The starting design is a nanobody modelled against an EthD domain-containing protein from Rhodococcus. Its three CDR loops and part of its framework cradle a mostly helical stretch of the target, with CDR3 reaching on to a neighboring strand.

Target: MVKVVALINARADISKKEFSDHWRNVHHDLVWELPGLLRYVQNHALEHTRDWPFDGMAELWFESNKAVSLAFSSPESEPMRADEKNFIGSMNWFLVEEVERRRPNPPFPATRGPR

Starting nanobody: QVQLVESGGALVQPGGSLRLSCAASGFTELIVSMRWYRQAPGKEREWVAAISIKKGRATYEDSVKGRFTISRDDARNTVYLQMNSLKPEDTAVYYCAAGVLTEDPEVLLDGGFIHWGQGTQVTVSS

The predicted pose of the binder on its target:
């Protein structure tokens, strides 16, 4: 299992709302066309008075490095790459291995309700 | 390892047609897709069309859809771009590119999925 993490910033000539709306409503469909994509998560930076270092972070799961290569070397990647120019000003990405940490023997949830 | 040679670029009048060719050689068994890009003066290189090697499925950028056709000749490891109803806006250097399979993480991170040809000039002018 390999994950692609992409750190992205909006184009300078569009608003953060325009960036988020395009990513959420248009670009999403193109990403699912990638062959071998197992899971896709969009992390949208929350509105805040602080200047965040990124406007968003995309996570894409694949079975292997070979599956990542097949996805991005396949013709289905080109409509996605072309659409990135419509809302992404800069992108940096890398491959990760997830190491999940779990609490050993978790206690019963005593007082936590749904949020 | 993969080598791509484009040909067929020329000067044509608006409304004319051209057929570009891209011959692939070397380790062609790693090629997953063949693609055409173009770069007009002062502009960034843009994707035009792509075709899968196994399925033969073609995809196109919106501005060329219906006018350009990408096709392949399996026997010759050659990909074509038939360009009809040419417009002055189609003036560019056209690059053939190959999507190539790799397991090397450093190549993946450097965007080394794509091998480029040298380009062929297409000029649409009256």

Numbering runs sequentially along each chain, without an antibody scheme. At the center, the binder's Arg35 hydrogen-bonds to the target backbone from Phe72 to Ser74 and forms a salt bridge with target Glu78, which the binder's Tyr37 and Trp47 also touch. CDR2 rests on target Pro75. All structures and effects on binding described here come from computation, and none was measured.

The first step puts glycine in place of Lys55, leucine in place of Pro105 and arginine in place of Gly111. Of the old residues, only the CDR3 proline reaches the target, grazing its Asn65 and Leu95. The modelled interface improves, and this becomes the working design. Leu105 settles against target Leu95, while Arg111 lies near the like-charged target Arg81 and Gly55 makes no lasting contact. The hydrophobic leucine pairing may help, but the three effects cannot be separated.

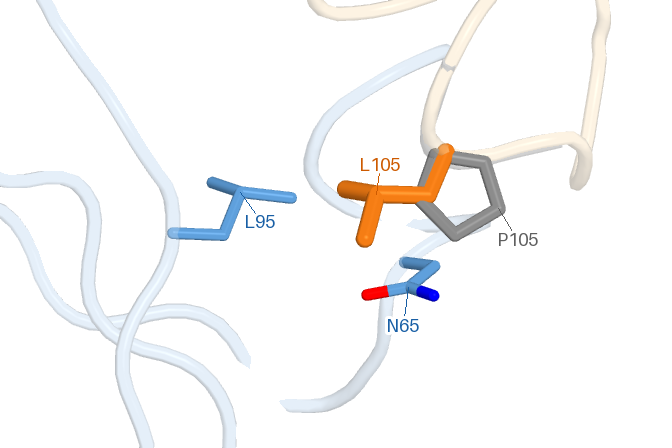
Leucine (orange) in place of Pro105 (gray), with target Asn65 and Leu95 (blue). The close-ups each come from a single predicted structure, whose polar contacts are dashed; some don't hold up in repeat predictions, and the text doesn't count them.

Next comes lysine in place of Ala50, a CDR2 residue lying against target Pro75. The calculation strongly disfavors it and finds no reliable binding position. A long, charged side chain probably cannot fit where a methyl group sat.

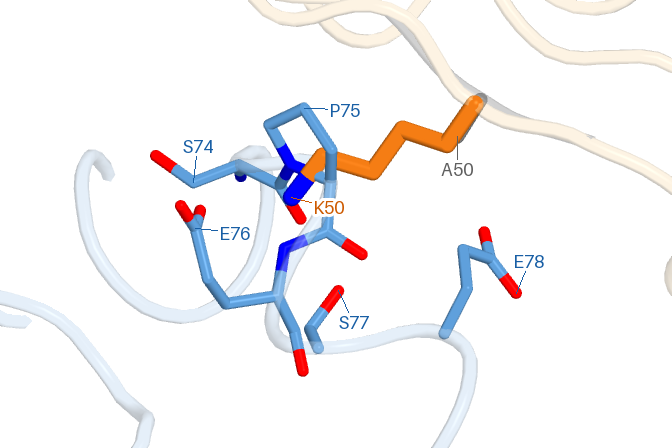
Lysine in place of Ala50, overlaid on the earlier pose, with target Ser74 through Glu78.

Ser52 also touches target Pro75. With leucine in place of this serine, the prediction is essentially unchanged, so serine stays. Leucine meets the same proline, suggesting room for bulk but little reward for it.

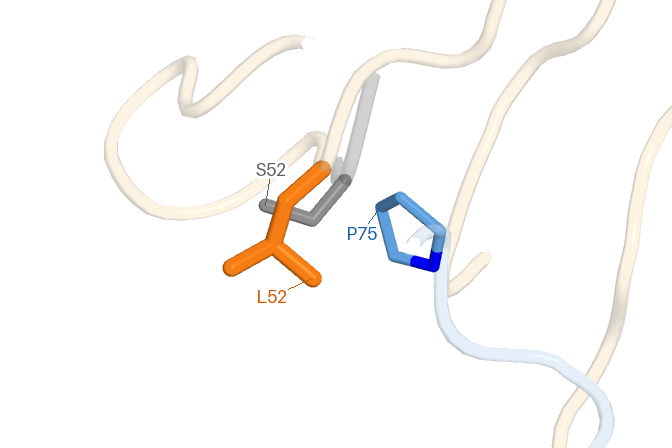
Leucine in place of Ser52, with target Pro75.

Between those positions, aspartate goes in place of Ile51, which only brushes target Pro75. The replacement is predicted to be harmful. Aspartate makes equally little contact, but Arg35 loses a hydrogen bond to the target backbone. The isoleucine may support the nanobody's own fold, a job poorly suited to a charge.

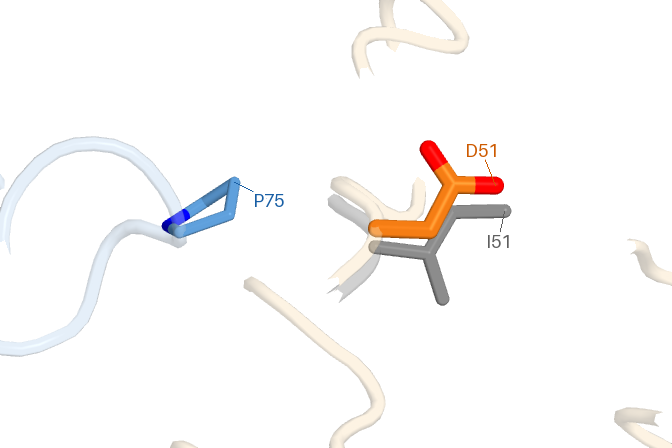
Aspartate in place of Ile51, with target Pro75.

In CDR3, a step tries threonine in place of Asp110, which has no lasting target contact. This is favored by the calculation and joins the working design. Threonine makes no lasting contact either, but neighboring Arg111 gains a salt bridge to target Glu84, a backbone hydrogen bond to target Arg81 and packing against target Trp93. Removing the negative charge may free the arginine, although that salt bridge also appeared in steps that brought no benefit.

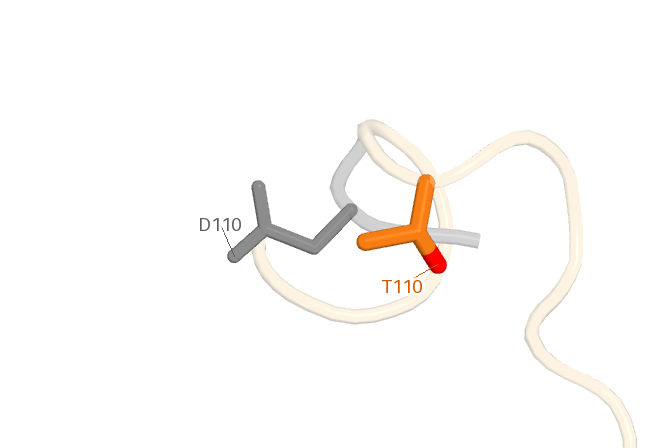
Threonine in place of Asp110, with no target residue near enough to draw.

The following step combines phenylalanine in place of Ala50, glutamate in place of Gly99 and glutamine in place of Leu101. On the target, the alanine touches Pro75, the glycine skims Ser73, and the leucine covers Lys66, Ser69 and Leu70. The modelled interface deteriorates sharply, leaving no dependable pose. Crowding at the two small positions and loss of hydrophobic packing are both plausible causes.

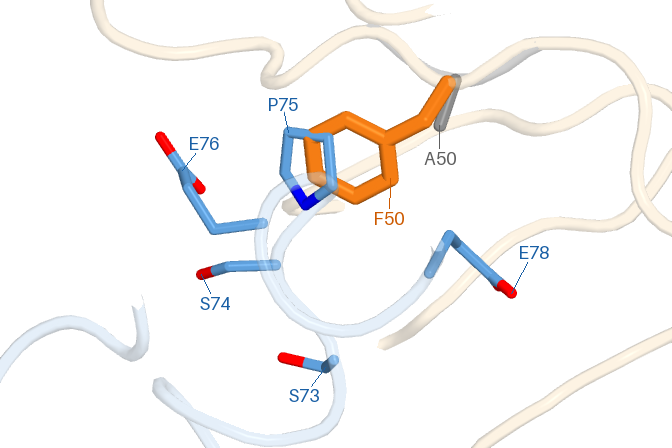
Phenylalanine in place of Ala50, overlaid on the earlier pose, with target Ser73 through Glu76 and Glu78.

Another trio puts glutamine in place of Arg35, tyrosine in place of Gly99 and methionine in place of Thr102. The old residues respectively hold the central polar network, skim target Ser73 and make a backbone hydrogen bond to target Ser69. The set is heavily disfavored by the calculation, which cannot place the nanobody with confidence. Glutamine cannot form the salt bridge to target Glu78, though the bulky tyrosine could also be responsible.

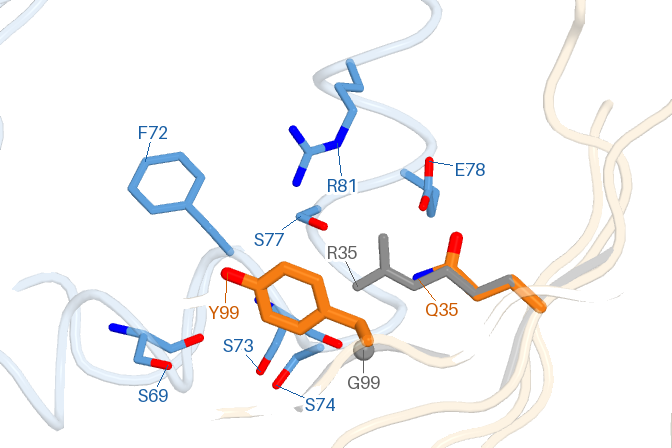
Glutamine in place of Arg35 and tyrosine in place of Gly99, overlaid on the earlier pose, with target residues including Ser73 and Glu78.

Then come serine in place of Ala50 and asparagine in place of Ile51, both by target Pro75, with isoleucine in place of Leu101 on the target helix around Leu70. Together they are predicted to be very harmful. No trustworthy pose emerges, so contacts cannot explain the result, but two new polar groups might unsettle the base of CDR2.

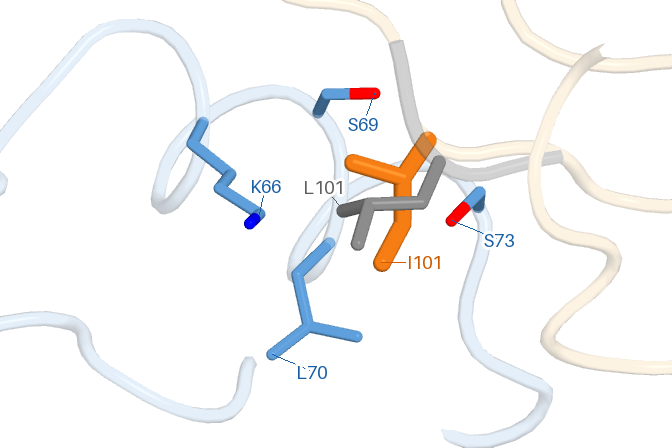
Isoleucine in place of Leu101, with target Lys66, Ser69, Leu70 and Ser73.

The next step uses glutamate in place of Val32, valine in place of Ala50 and valine in place of Thr59. Val32 lies against target Leu70 and Ser73, the other two touch target Pro75, and Thr59 also meets target Pro79. The modelled interface deteriorates badly. Both new valines keep their proline contacts, whereas Glu32 hardly reaches its partners. A charge beside a leucine is a likely liability, as is extra bulk at position 50.

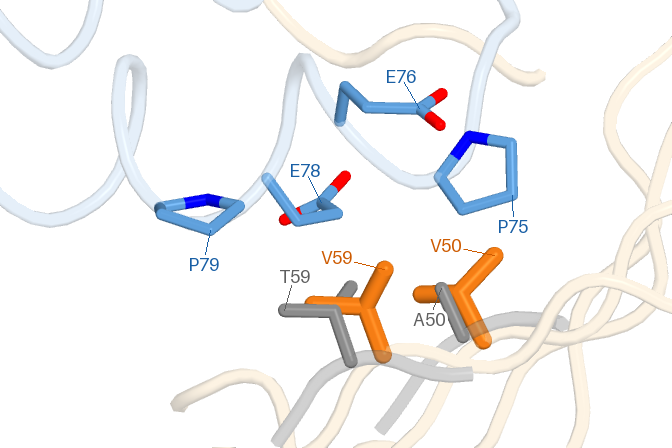
Valines in place of Thr59 and Ala50, with target Pro75, Glu76, Glu78 and Pro79.

Three aromatics now enter CDR3: tyrosine in place of Thr102, tryptophan in place of Thr110 and tyrosine in place of Arg111. Thr102 bonds to target Ser69, Thr110 has no steady partner, and Arg111 engages target Arg81, Glu84 and Trp93. The calculation disfavors the combination. Both tyrosines keep the backbone hydrogen bonds, and Trp110 nestles among target residues including Phe72, Met80, Met91 and Trp93. That packing may not repay the loss of the arginine and its salt bridge.

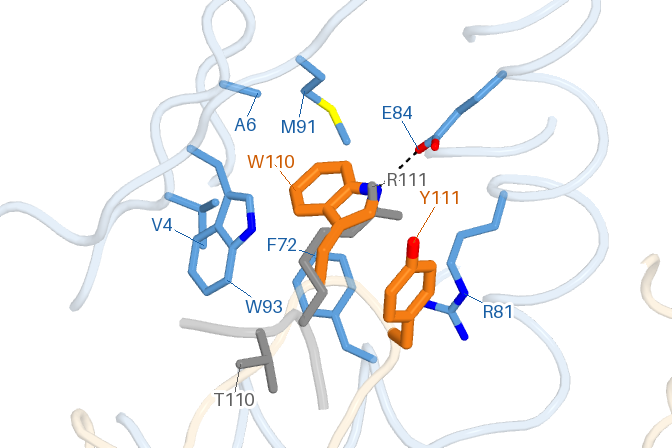
Tryptophan in place of Thr110 and tyrosine in place of Arg111, with the old binder overlaid on the new pose and target residues including Phe72, Arg81, Glu84 and Trp93.

Alanine in place of Val107 trims a CDR3 residue with no regular target contact. It is predicted to be harmless but is not kept. Alanine also stays clear of the target, which probably explains the indifference.

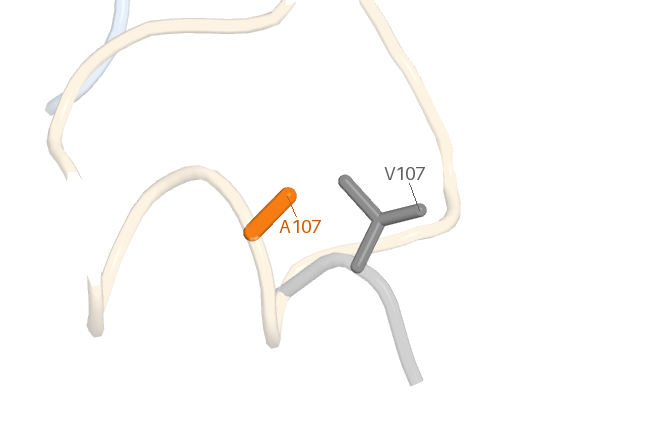
Alanine in place of Val107, with no target residue near enough to draw.

One step brings isoleucine in place of Ser33 and aspartates in place of Leu105 and Leu109. The serine hydrogen-bonds to the backbone of target Ser73, while the leucines lightly touch target Leu95 and Trp93, respectively. The modelled interface deteriorates. Ile33 trades the bond for packing, Arg35 loses its own bond to that serine, and Asp105 loses contact. Missing hydrogen bonds and charges beside a hydrophobic strand could both contribute.

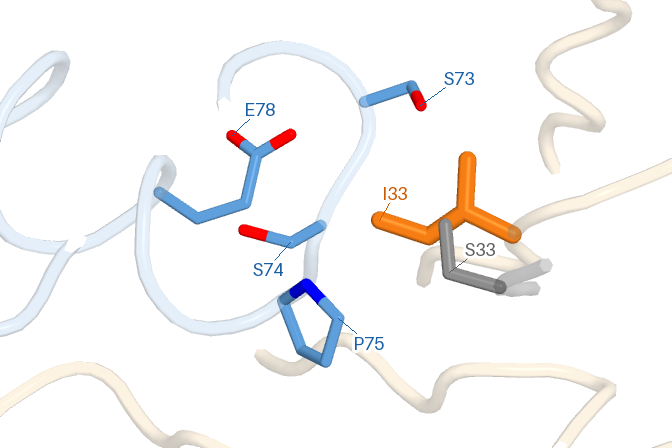
Isoleucine in place of Ser33, with target Ser73, Ser74, Pro75 and Glu78.

Valine in place of Leu109 shortens a side chain that grazes target Trp93. This is disfavored by the calculation. Valine still brushes target Trp93, along with Leu95, so the contacts explain little; leucine's longer reach may matter.

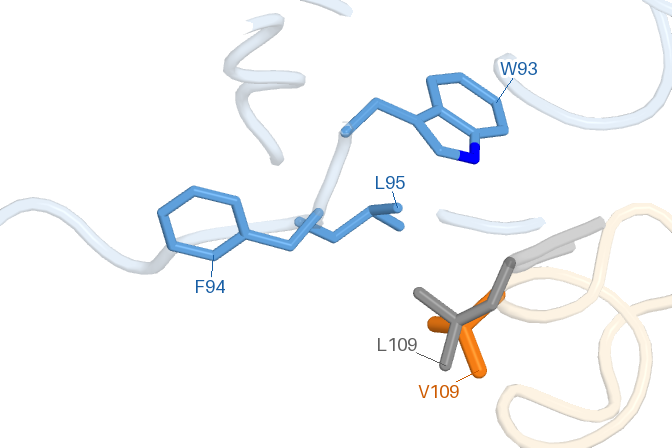
Valine in place of Leu109, with target Trp93, Phe94 and Leu95.

In CDR1, arginine goes in place of Leu30, which sits outside the interface. The predicted effect is neutral, and leucine remains. Arginine finds no target partner, so its charge presumably goes unused.

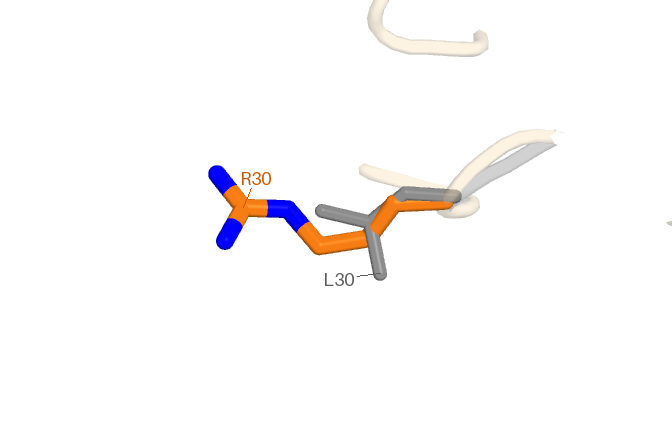
Arginine in place of Leu30, with no target residue near enough to draw.

Aspartate in place of Glu103 shortens a CDR3 residue resting against target Lys66. The replacement is predicted to be harmful. That contact survives, but Arg111 loses its bonds to target Arg81 and Glu84, suggesting that one missing methylene can shift the loop.

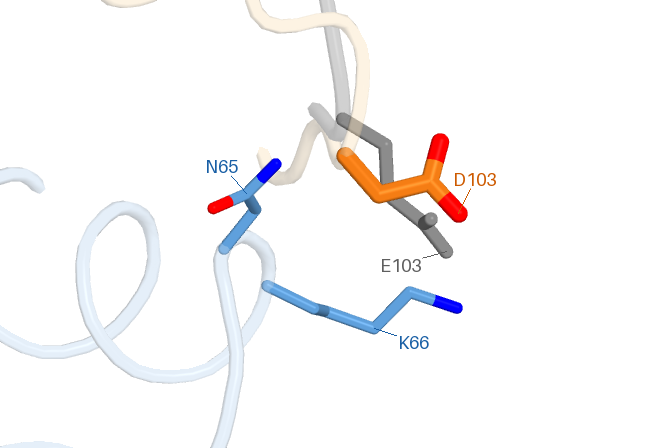
Aspartate in place of Glu103, with target Asn65 and Lys66.

Aspartate in place of Glu103 is then combined with phenylalanine in place of Glu29, which has no steady contact, and isoleucine in place of Val100, which skims target Ser69 and Ser73. The calculation strongly disfavors this set. Ile100 gains a backbone hydrogen bond to target Ser69, but Asp103 loosens from target Lys66 and Phe29 finds no partner. The added replacements seem to compound the aspartate's cost.

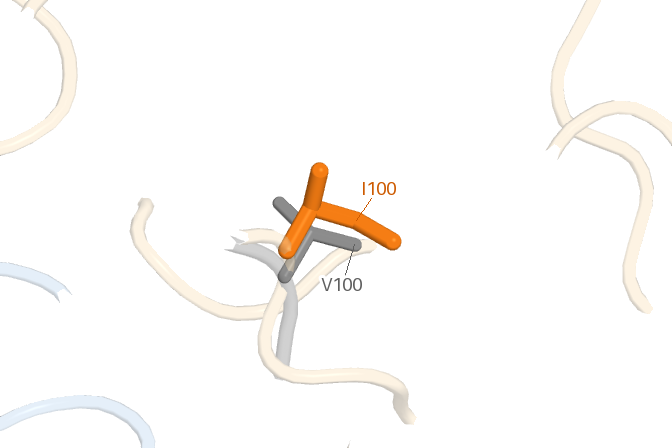
Isoleucine in place of Val100, with no target residue near enough to draw.

Alanine in place of Gly99 adds a methyl group where CDR3 just reaches target Ser73. The modelled interface improves, and the replacement is kept. Ala99 packs against that serine, and the backbone of Val100 now hydrogen-bonds to it. A methyl probably fills a small gap or steadies the loop, where glutamate and tyrosine may have been too large.

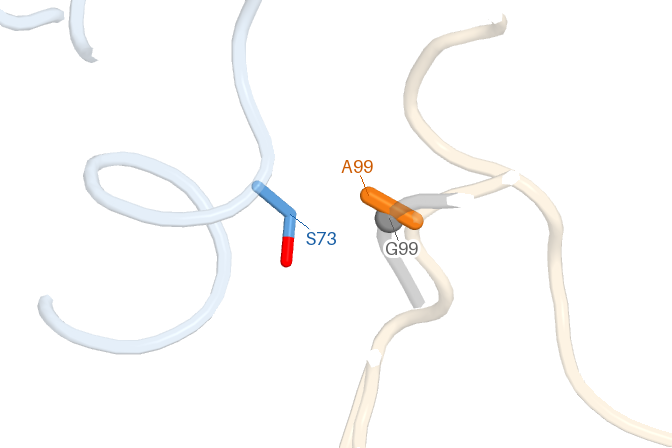
Alanine in place of Gly99, with target Ser73.

The best design therefore carries Gly55, Ala99, Leu105, Thr110 and Arg111. The calculation favors it over the start by a wide margin and models its interface with confidence.

Final nanobody: QVQLVESGGALVQPGGSLRLSCAASGFTELIVSMRWYRQAPGKEREWVAAISIKGGRATYEDSVKGRFTISRDDARNTVYLQMNSLKPEDTAVYYCAAAVLTEDLEVLLTRGFIHWGQGTQVTVSS

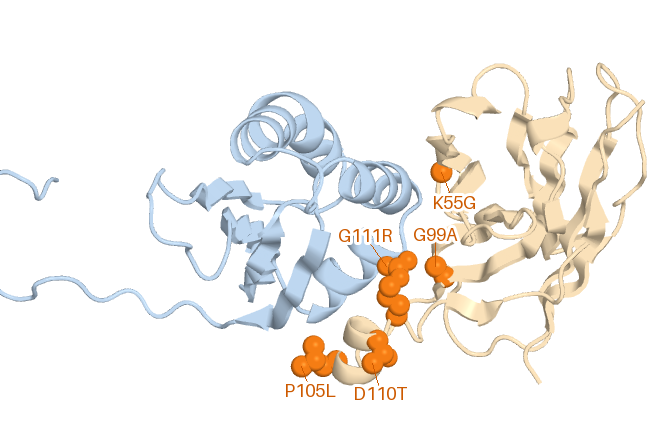
The final complex, with the target pale blue, the binder pale orange and side chains that differ from the start as orange spheres.

For this target, the predictions favor a polar center: the binder's Ser33 and Arg35 bond to the backbone around target Ser73, while Arg35 and Tyr37 hold target Glu78. Small side chains suit the close approaches, with Ala50 against target Pro75 and Ala99 against target Ser73. Hydrophobic residues surround this center, with Val32 and Leu101 on target Leu70, Trp47 on target Pro79, and Leu105, Leu108 and Leu109 over target Trp93 and Leu95. In CDR3, the calculation also prefers glutamate to aspartate at 103, and uncharged threonine beside Arg111, which can pair with a target glutamate.

The predictions argue against lysine at binder position 50, aspartate at 51 and valine at 109. Less certainly, because these replacements came in groups, they discourage losing Arg35, putting large residues at 99 and placing acids against the target's hydrophobic patches.